Nanobody variants against the putative deoxyribonuclease YabD

The target is the putative deoxyribonuclease YabD from Myxococcia: MLIDSHAHLDLDDYRGDLDAVIARSREAGLARVVCVGLWRGPGDFGNALALADRDPGFFAATIGIHPHEAARVPEEDWGRHEALARDPRVAAVGETGLDFHYDHSPRDVQEAAFRRSLRTARAAGKPVVIHVREADAACLRVLREEGVPEAGGVIHCFTGDAPAARAYLDLGLYVSVAGIVTFKTAEPIREAVRIVPRDRLLVETDSPFLAPIPFRGKRNEPAHVVETARRVAELWGAPLEEVAARTAENTRRLFRLA

The starting nanobody, numbered sequentially along its chain: QVQLVESGGGMVQPGGSLRLSCAASGFSVTSGYMSWVRRAPGKGPEWVSTIDGMFGYIYYADSVKGRFTISRDNAKNTLYLQMNSLKPEDTALYYCARSYDRDPDPEYFSHWGQGTQVTVSS

Predicted structure:
Amino acid sequence: MLIDSHAHLDLDDYRGDLDAVIARSREAGLARVVCVGLWRGPGDFGNALALADRDPGFFAATIGIHPHEAARVPEEDWGRHEALARDPRVAAVGETGLDFHYDHSPRDVQEAAFRRSLRTARAAGKPVVIHVREADAACLRVLREEGVPEAGGVIHCFTGDAPAARAYLDLGLYVSVAGIVTFKTAEPIREAVRIVPRDRLLVETDSPFLAPIPFRGKRNEPAHVVETARRVAELWGAPLEEVAARTAENTRRLFRLA
Amino acid sequence: QVQLVESGGGMVQPGGSLRLSCAASGFSVTSGYMSWVRRAPGKGPEWVSTIDGMFGYIYYADSVKGRFTISRDNAKNTLYLQMNSLKPEDTALYYCARSYDRDPDPEYFSHWGQGTQVTVSS
């Protein structure tokens, strides 16, 4: 059985048919979905915990402050984030990190927010879920200076190349692969997947975004992680069942799931 | 049922301005990615601009940066394209389109409007 290590099922994109989405995920052979909750405004960290409360055997939740929003978060909500990170229902601090492709917050503000989230994860004894886009050098510098939390972490939706993947692996991080690995233009990502140790790879959808071929462009959903896992199986030269077992075990280990 | 209906096209002299509208129904303009795409005579689709539904971030093709502005009115569920300093090469059929891809690629847009014609000529 597979685990989707990163999905935003608490977004309005699913409001009309969430139960059907969950049913298809189970039918496709998913054991679990990690729902990533993000700060969306004052006092609002989304509904990932509500999903985990509905079905704690199937959903896990993370809570984070995305680099795009770093400049908008009031100090009170940083305090709320710290409290949430200590909540036993929260599996990880994240999504946090750096996005220099879009630069929607000033880079120094993003860096300060990322450092603060790393410290929050460490203090709570939780792993970290890291967003990096066109910012590997700065991300590696921050991680080397702050230290990776002892509980570990993952680079979610990896879009770098093999040297970047090696550098994160050398820090003890997991690497997670989304549906983009199936895209025509994603050969650097596929080369990186070939060199990631099988006990360090996760799979995810990043739902509702980045649906794998043949669903590209459409609203993604956790059931589609099967297509991403099939592509990983081709890259490993291994049966799909091995990819499912190894990536699910890695996800359970990182997020401390039963 | 998802529908996208463009309006606001017309004829304008070089240097002029137009504002295009795209009325959406069956989904929220704040979900996924909403884009403007144009098709000039004899050409394939050319991406113009995108707004990210989740975070509201905005992207432009190099050929229109500084001249065009994408925006939306969430209460009216409507996407806009303000086009200033129009040039003859901006002549095209302009479409509103929807996708869940992170990077715009018209091959993978899931829904399209019927288009509105913009003609820039002296």
């Amino acid at each position: 059985m597979l685990i989707d290590s990163h999905a935003h099922l608490d977004l309005d994109d699913y409001r009309g048919d969430l139960d059907a989405v969950i049913a298809r995920s189970r039918e496709a052979g998913l054991a679990r979905v990690v729902c990533v909750g993000l700060w969306r405004g004052p006092g609002d960290f989304g509904n990932a915990l509500a999903l985990a409360d509905r079905d704690p055997g199937f959903f896990a939740a993370t809570i984070g402050i995305h680099p795009h929003e770093a400049a908008r978060v009031p100090e009170e909500d940083w305090g709320r984030h710290e409290a949430l990170a200590r909540d036993p229902r929260v599996a990880a601090v994240g999504e946090t990190g750096l996005d220099f492709h879009y630069d929607h917050s000033p880079r120094d503000v993003q860096e300060a927010a990322f450092r603060r989230s790393l410290r929050t994860a460490r203090a709570a004894g939780k792993p970290v879920v890291i967003h990096v886009r066109e910012a590997d050098a700065a991300c590696l510098r921050v991680l080397r200076e702050e230290g990776v939390p002892e509980a570990g972490g993952v680079i979610h939706c990896f879009t770098g190349d093999a040297p970047a993947a090696r550098a994160y692996l050398d820090l003890g991080l997991y690497v997670s692969v989304a549906g983009i690995v199936t895209f025509k233009t994603a050969e650097p990502i596929r080369e990186a997947v070939r060199i990631v140790p099988r006990d360090r790879l996760l799979v995810e959808t990043d739902s509702p975004f980045l649906a794998p071929i043949p669903f590209r462009g459409k609203r993604n959903e956790p059931a589609h992680v099967v297509e991403t896992a099939r592509r990983v199986a081709e890259l490993w030269g291994a049966p799909l069942e091995e990819v499912a077992a190894r990536t699910a075990e890695n996800t359970r280990r990182l997020f401390r799931l039963a | 049922q998802v529908q996208l209906v463009e309006s606001g096209g017309g004829m304008v002299q070089p240097g002029g301005s137009l504002r295009l509208s795209c009325a959406a129904s069956g989904f929220s303009v704040t979900s996924g990615y909403m884009s403007w795409v144009r098709r000039a005579p004899g050409k394939g689709p050319e991406w113009v601009s995108t707004i990210d539904g989740m975070f509201g971030y905005i992207y432009y093709a190099d050929s229109v940066k500084g001249r065009f502005t994408i925006s939306r009115d969430n209460a009216k569920n409507t996407l806009y394209l303000q086009m200033n300093s129009l040039k003859p090469e901006d002549t095209a059929l302009y479409y509103c389109a929807r996708s869940y891809d992170r990077d715009p690629d018209p091959e993978y847009f899931s829904h399209w409007g019927q288009g509105t014609q913009v003609t820039v000529s002296s």

All structures and outcomes here are computed rather than measured, so real binding may differ.

1. Binder R102, in CDR3, rests against target L210. What does R102E do? It is predicted to improve binding and is carried forward. The glutamate forms a salt bridge with target R133 and packs against and hydrogen-bonds to target Y102. Pairing opposite charges may be what helps in this particular sequence.

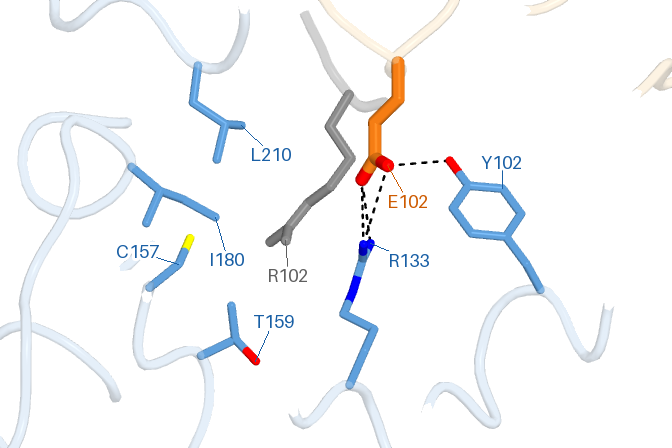
R102E near target Y102, R133 and L210, with the old side chain gray, the new one orange and target residues blue. Dashes in these pictures mark polar contacts in a single prediction; the description keeps to bonds found in a majority of the models.

2. How does V29I fare, at a CDR1 position with no stable target contact? It scores below the best design so far and is dropped. Isoleucine makes no stable contact either. The hydrogen bond to target D13 passes from binder G32 to S31, and binder Y57 loses its bond to target E69, so the extra bulk may shift the loops.

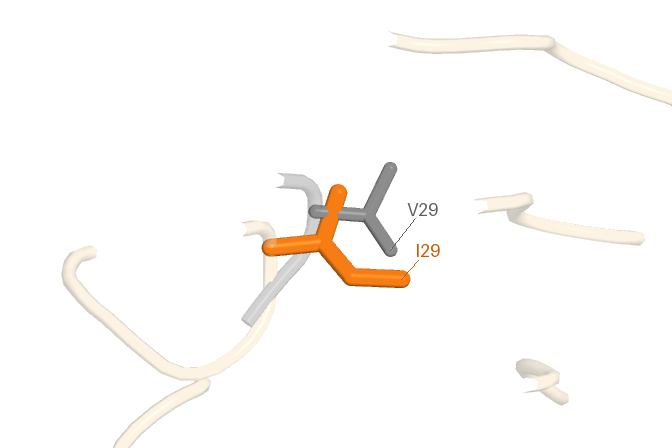
V29I, with no target residue close enough to draw.

3. Binder P104, in CDR3, also lacks a lasting contact. What follows from P104F? Computed binding goes up, and the substitution is kept. Phenylalanine forms no lasting contact itself, but binder E102 gains a backbone hydrogen bond to target Y102, and binder M54 moves from target H8 and F209 to R40. Replacing the rigid proline may let the loop settle differently.

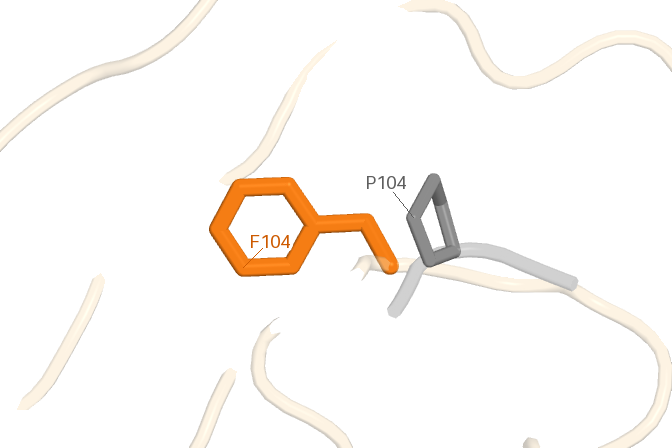
P104F, with no target residue near enough to show.

4. Binder E102 now pairs with target R133 and touches target Y102 and L210. What if E102R restores the arginine? Computed binding is about the same, and glutamate stays. Arginine retains the backbone bond and the packing while placing a like charge near target R133. The salt bridge therefore seems dispensable once binder F104 is present.

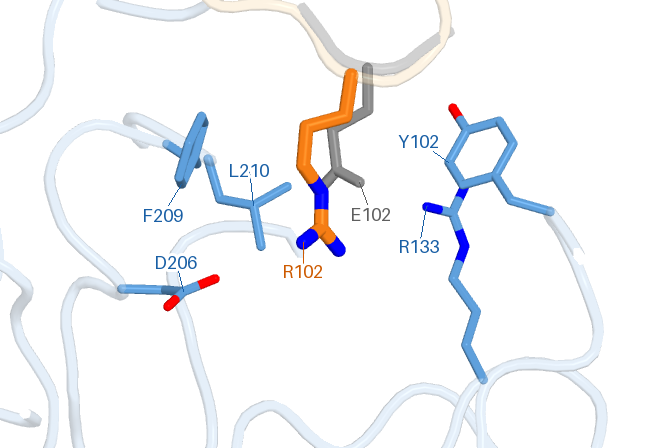
E102R beside target Y102, R133 and L210.

5. In the binder, CDR2 residue F55 lies against target W39, R40 and E69, while CDR3 residue S99 grazes target G217. Its neighbor Y100 hydrogen-bonds to target D13 and G217 and nestles among P208, F209, K218 and R219. What do F55N, S99Q and Y100D do together? They are predicted to impair binding severely and are discarded. No reliable bound structure emerges, so the new contacts are unknown. Losing two aromatic rings is a plausible cause, though no substitution is isolated.

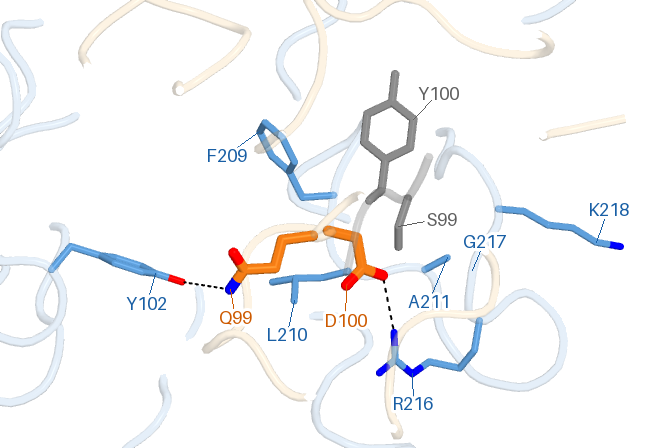
Y100D and S99Q, with target residues including F209, G217 and K218.

6. The backbone of binder G32, in CDR1, hydrogen-bonds to target D13. What happens when G32S joins F55T and Y100F at those same aromatic positions? The variant scores far below the best design so far. Serine loses the bond, and threonine reaches only target H68. Phenylalanine preserves most of the ring packing but has no hydroxyl to offer target D13. Binder S31 and R98 engage that aspartate instead, apparently without making up for the combined losses.

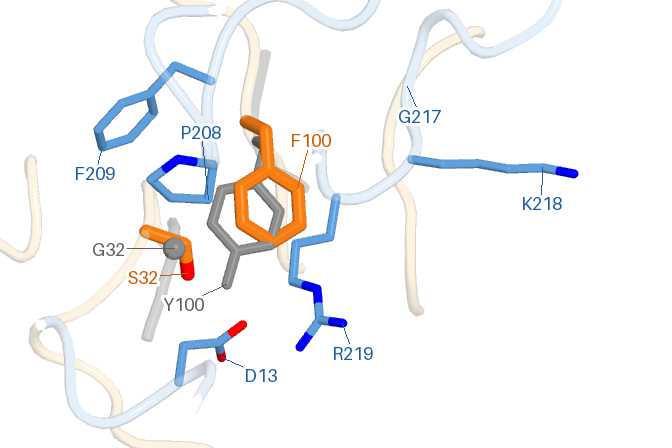
Y100F and G32S near target D13, P208, F209 and K218.

7. Binder Y33, in CDR1, leans on target F209. How does Y33F compare? Predicted binding hardly moves, and tyrosine is retained. Phenylalanine makes the same contact, suggesting that the hydroxyl adds little.

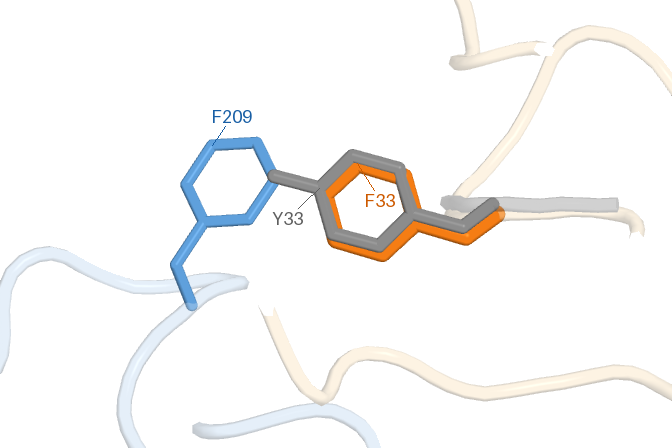
Y33F beside target F209.

8. Binder Y108, in CDR3, lies against target R216. What is the effect of Y108S? It is computed to be strongly unfavorable and is dropped. Serine only brushes target R216 and G217. A broad ring probably gives the arginine a packing surface that this short side chain cannot.

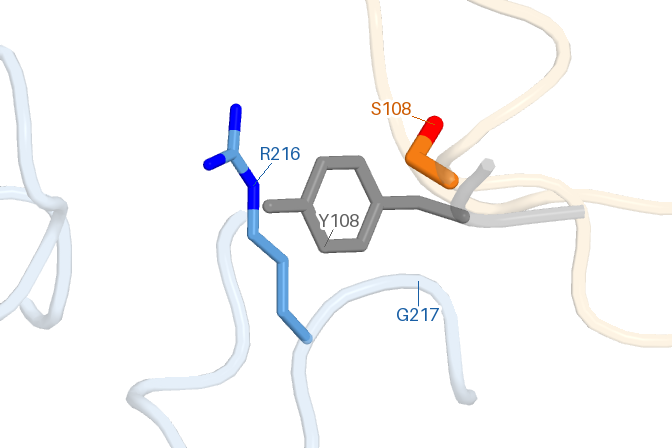
Y108S near target R216 and G217.

9. What does S31R do in CDR1, where the serine touches target D13? It scores level with the best design so far and is not adopted. Arginine adds a salt bridge to target D12 and a hydrogen bond to its backbone. These gains may be offset by the like charge of nearby target R15, or by binder Y100 losing contact with target F209.

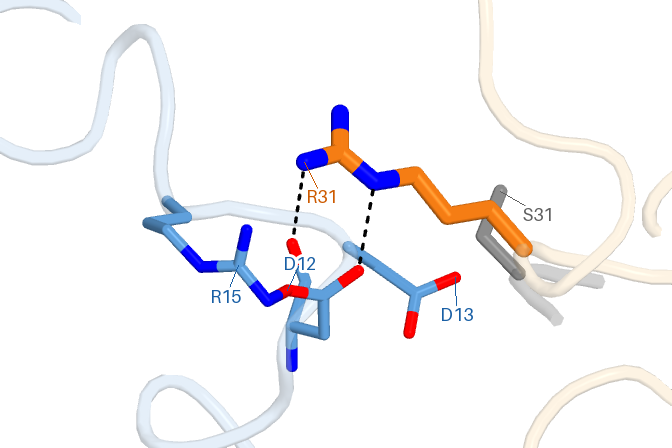
S31R with target D12, D13 and R15.

10. Binder I58, in CDR2, has no stable contact, E102 pairs with target R133, and binder S110, in CDR3, skims target G217 and K218. How do I58T, E102R and S110H fare together? They are predicted to boost binding, and all are carried forward. Histidine packs against target K218, and both it and binder S99 now hydrogen-bond to the backbone of target G217. Threonine has no stable contact, while arginine lies against target R133 and L210. Since E102R alone changes little, histidine is a plausible contributor, but its effect is not isolated.

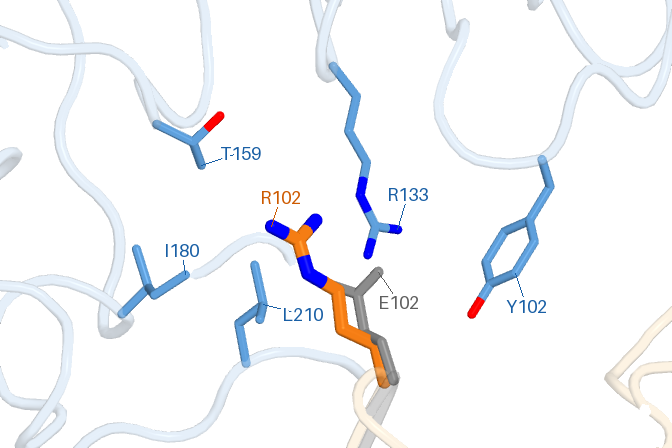
E102R among target Y102, R133, T159, I180 and L210.

11. Binder S31 now grazes target D13, binder Y59 in CDR2 contacts target Y102 and H104, and binder S99 bonds to target G217. What comes of S31K, Y59M and S99G? Computed binding goes down, so none is kept. Lysine bonds to the backbone of target D12, but methionine gives up the packing and hydrogen bond with target H104, and glycine loses the bond to target G217. Either loss could contribute, as could binder F55 leaving target W39 and R40.

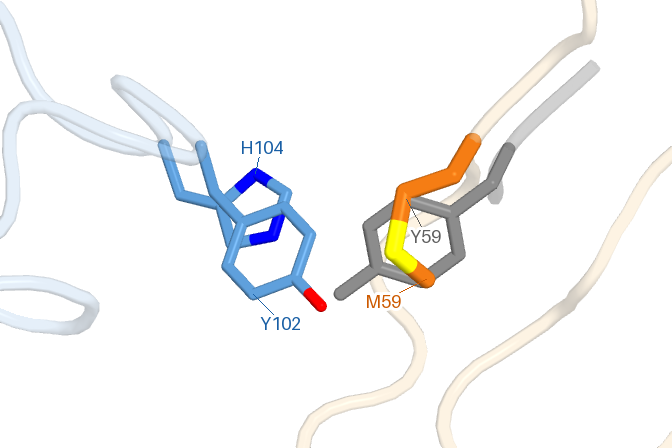
Y59M beside target Y102 and H104.

12. With binder S31 near target D13, binder R102 against target R133 and L210, and binder Y108 against target R216, what do S31R, R102W and Y108T do? The combination is predicted to diminish binding and is set aside. Arginine again pairs with target D12, tryptophan reaches target T159, and threonine still touches target R216. Losing the ring at binder position 108 may be costly, as with serine, though binder S99 also loses its bond to target G217.

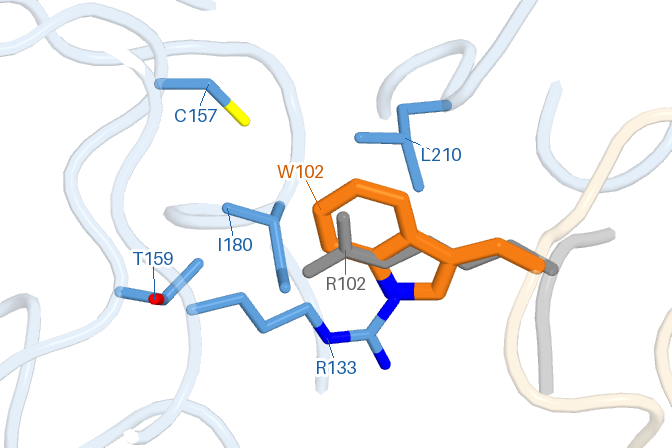
R102W near target R133, T159 and L210.

13. What if Y108W enlarges the ring that rests on target R216? Computed binding is essentially unchanged, and tyrosine stays. Tryptophan holds that contact and adds target I213, suggesting that tyrosine already supplies enough surface.

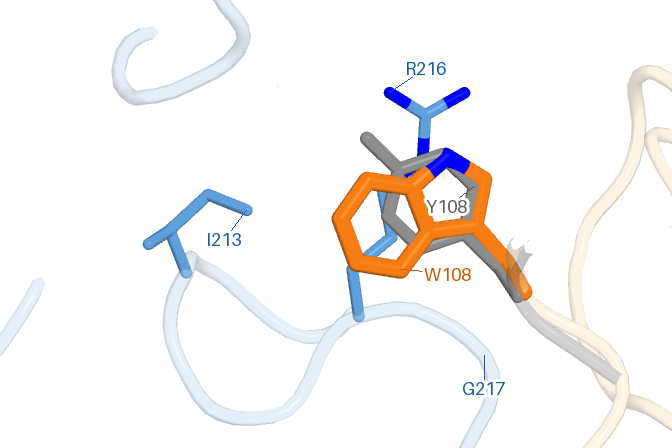
Y108W with target I213, R216 and G217.

14. Binder F55 now covers target W39, R40, E69 and R72. Binder Y57, also in CDR2, packs against target H68 and H104 and hydrogen-bonds to E69 and the H68 backbone. How do F55A and Y57P fare alongside Y108F, which faces target R216? Computed binding falls sharply, and the variant is discarded. Alanine has no lasting contact, proline retains only target H104, and phenylalanine still meets target R216. The stripped CDR2 surface is the likeliest cause, and proline may also distort the backbone.

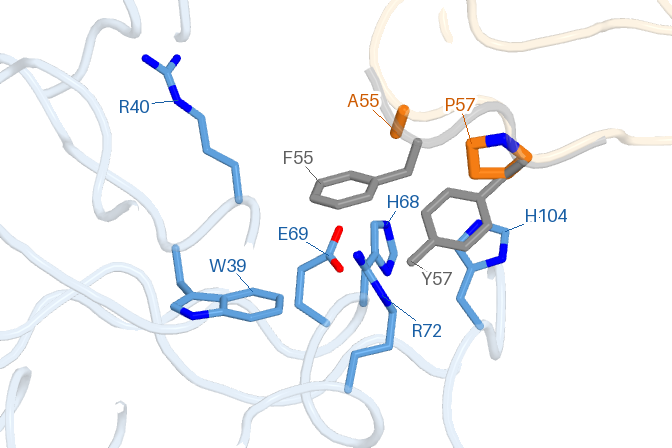
Y57P and F55A near target W39, R40, H68, E69 and H104.

15. Binder R102 lies against target R133 and L210, binder F104 brushes target Y102, and binder H110 engages target G217 and K218. What results from R102T, F104H and H110S? The set is computed to be unfavorable and is not kept. Threonine only skims target Y102 and L210, and neither of the other new residues makes a stable contact. Reduced packing and the lost bonds from binder positions 99 and 110 to target G217 may share the blame.

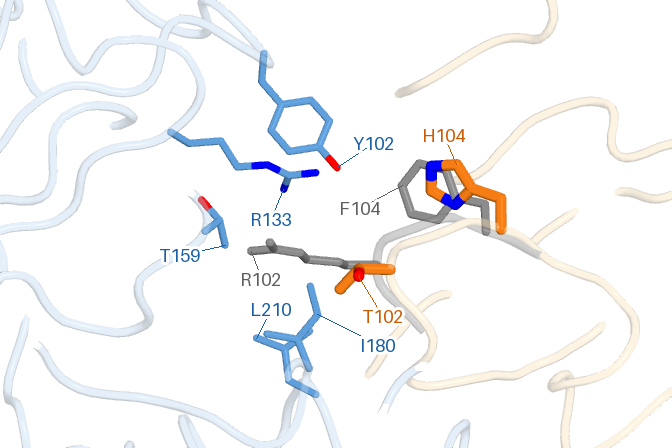
R102T and F104H with target Y102, R133 and L210.

16. Starting from those same contacts, what do R102Y, F104G and H110S do? This variant scores far below the best design so far. The new tyrosine hydrogen-bonds to target R133 and packs against target I180 and L210, but the same bonds to target G217 disappear, and binder Y100 leaves target F209. Glycine may loosen CDR3, although the contacts alone do not explain the size of the drop.

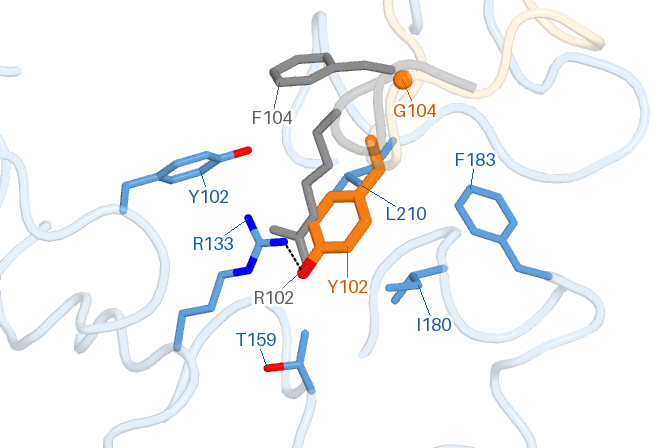
R102Y and F104G with target R133, I180, F183 and L210.

Variant 10 is the best overall and scores far above the start. It carries I58T, P104F and S110H, with binder position 102 back at arginine.

Its sequence is: QVQLVESGGGMVQPGGSLRLSCAASGFSVTSGYMSWVRRAPGKGPEWVSTIDGMFGYTYYADSVKGRFTISRDNAKNTLYLQMNSLKPEDTALYYCARSYDRDFDPEYFHHWGQGTQVTVSS

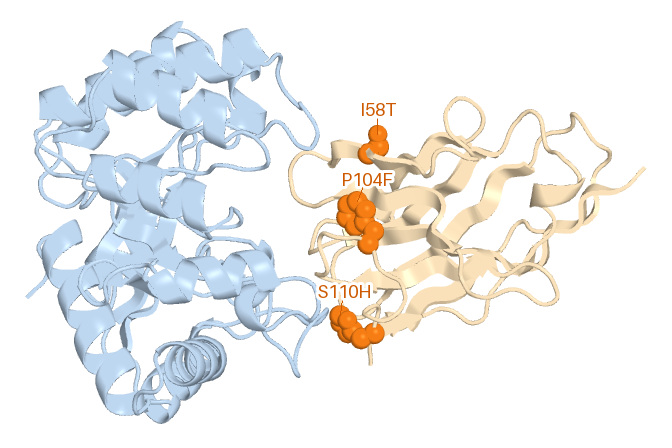
The final complex, with the target pale blue, the binder pale orange and side chains that differ from the start as orange spheres.

What does this target want from a binder? The predictions favor aromatic side chains backed by hydrogen bonds. In CDR2, these are binder F55 against target W39 and R40, binder Y57 at target H68 and E69, and binder Y59 at target Y102 and H104. In CDR3, Y100 spans target D13, F209 and K218. Support for each comes from contacts and combined substitutions. The evidence is more direct at binder position 108, where tyrosine or tryptophan suits target R216, which also pairs with binder D101 and D103.

The predictions also favor phenylalanine over proline at binder position 104, and designs in which binder G32 bonds to target D13 and binder S99 and H110 bond to the backbone of target G217. Binder position 33 accepts tyrosine or phenylalanine, position 31 serine or arginine, and position 102 glutamate or arginine once F104 is present. The predictions disfavor V29I and variants that trade interface rings for small side chains, and an added salt bridge does not reliably raise computed binding.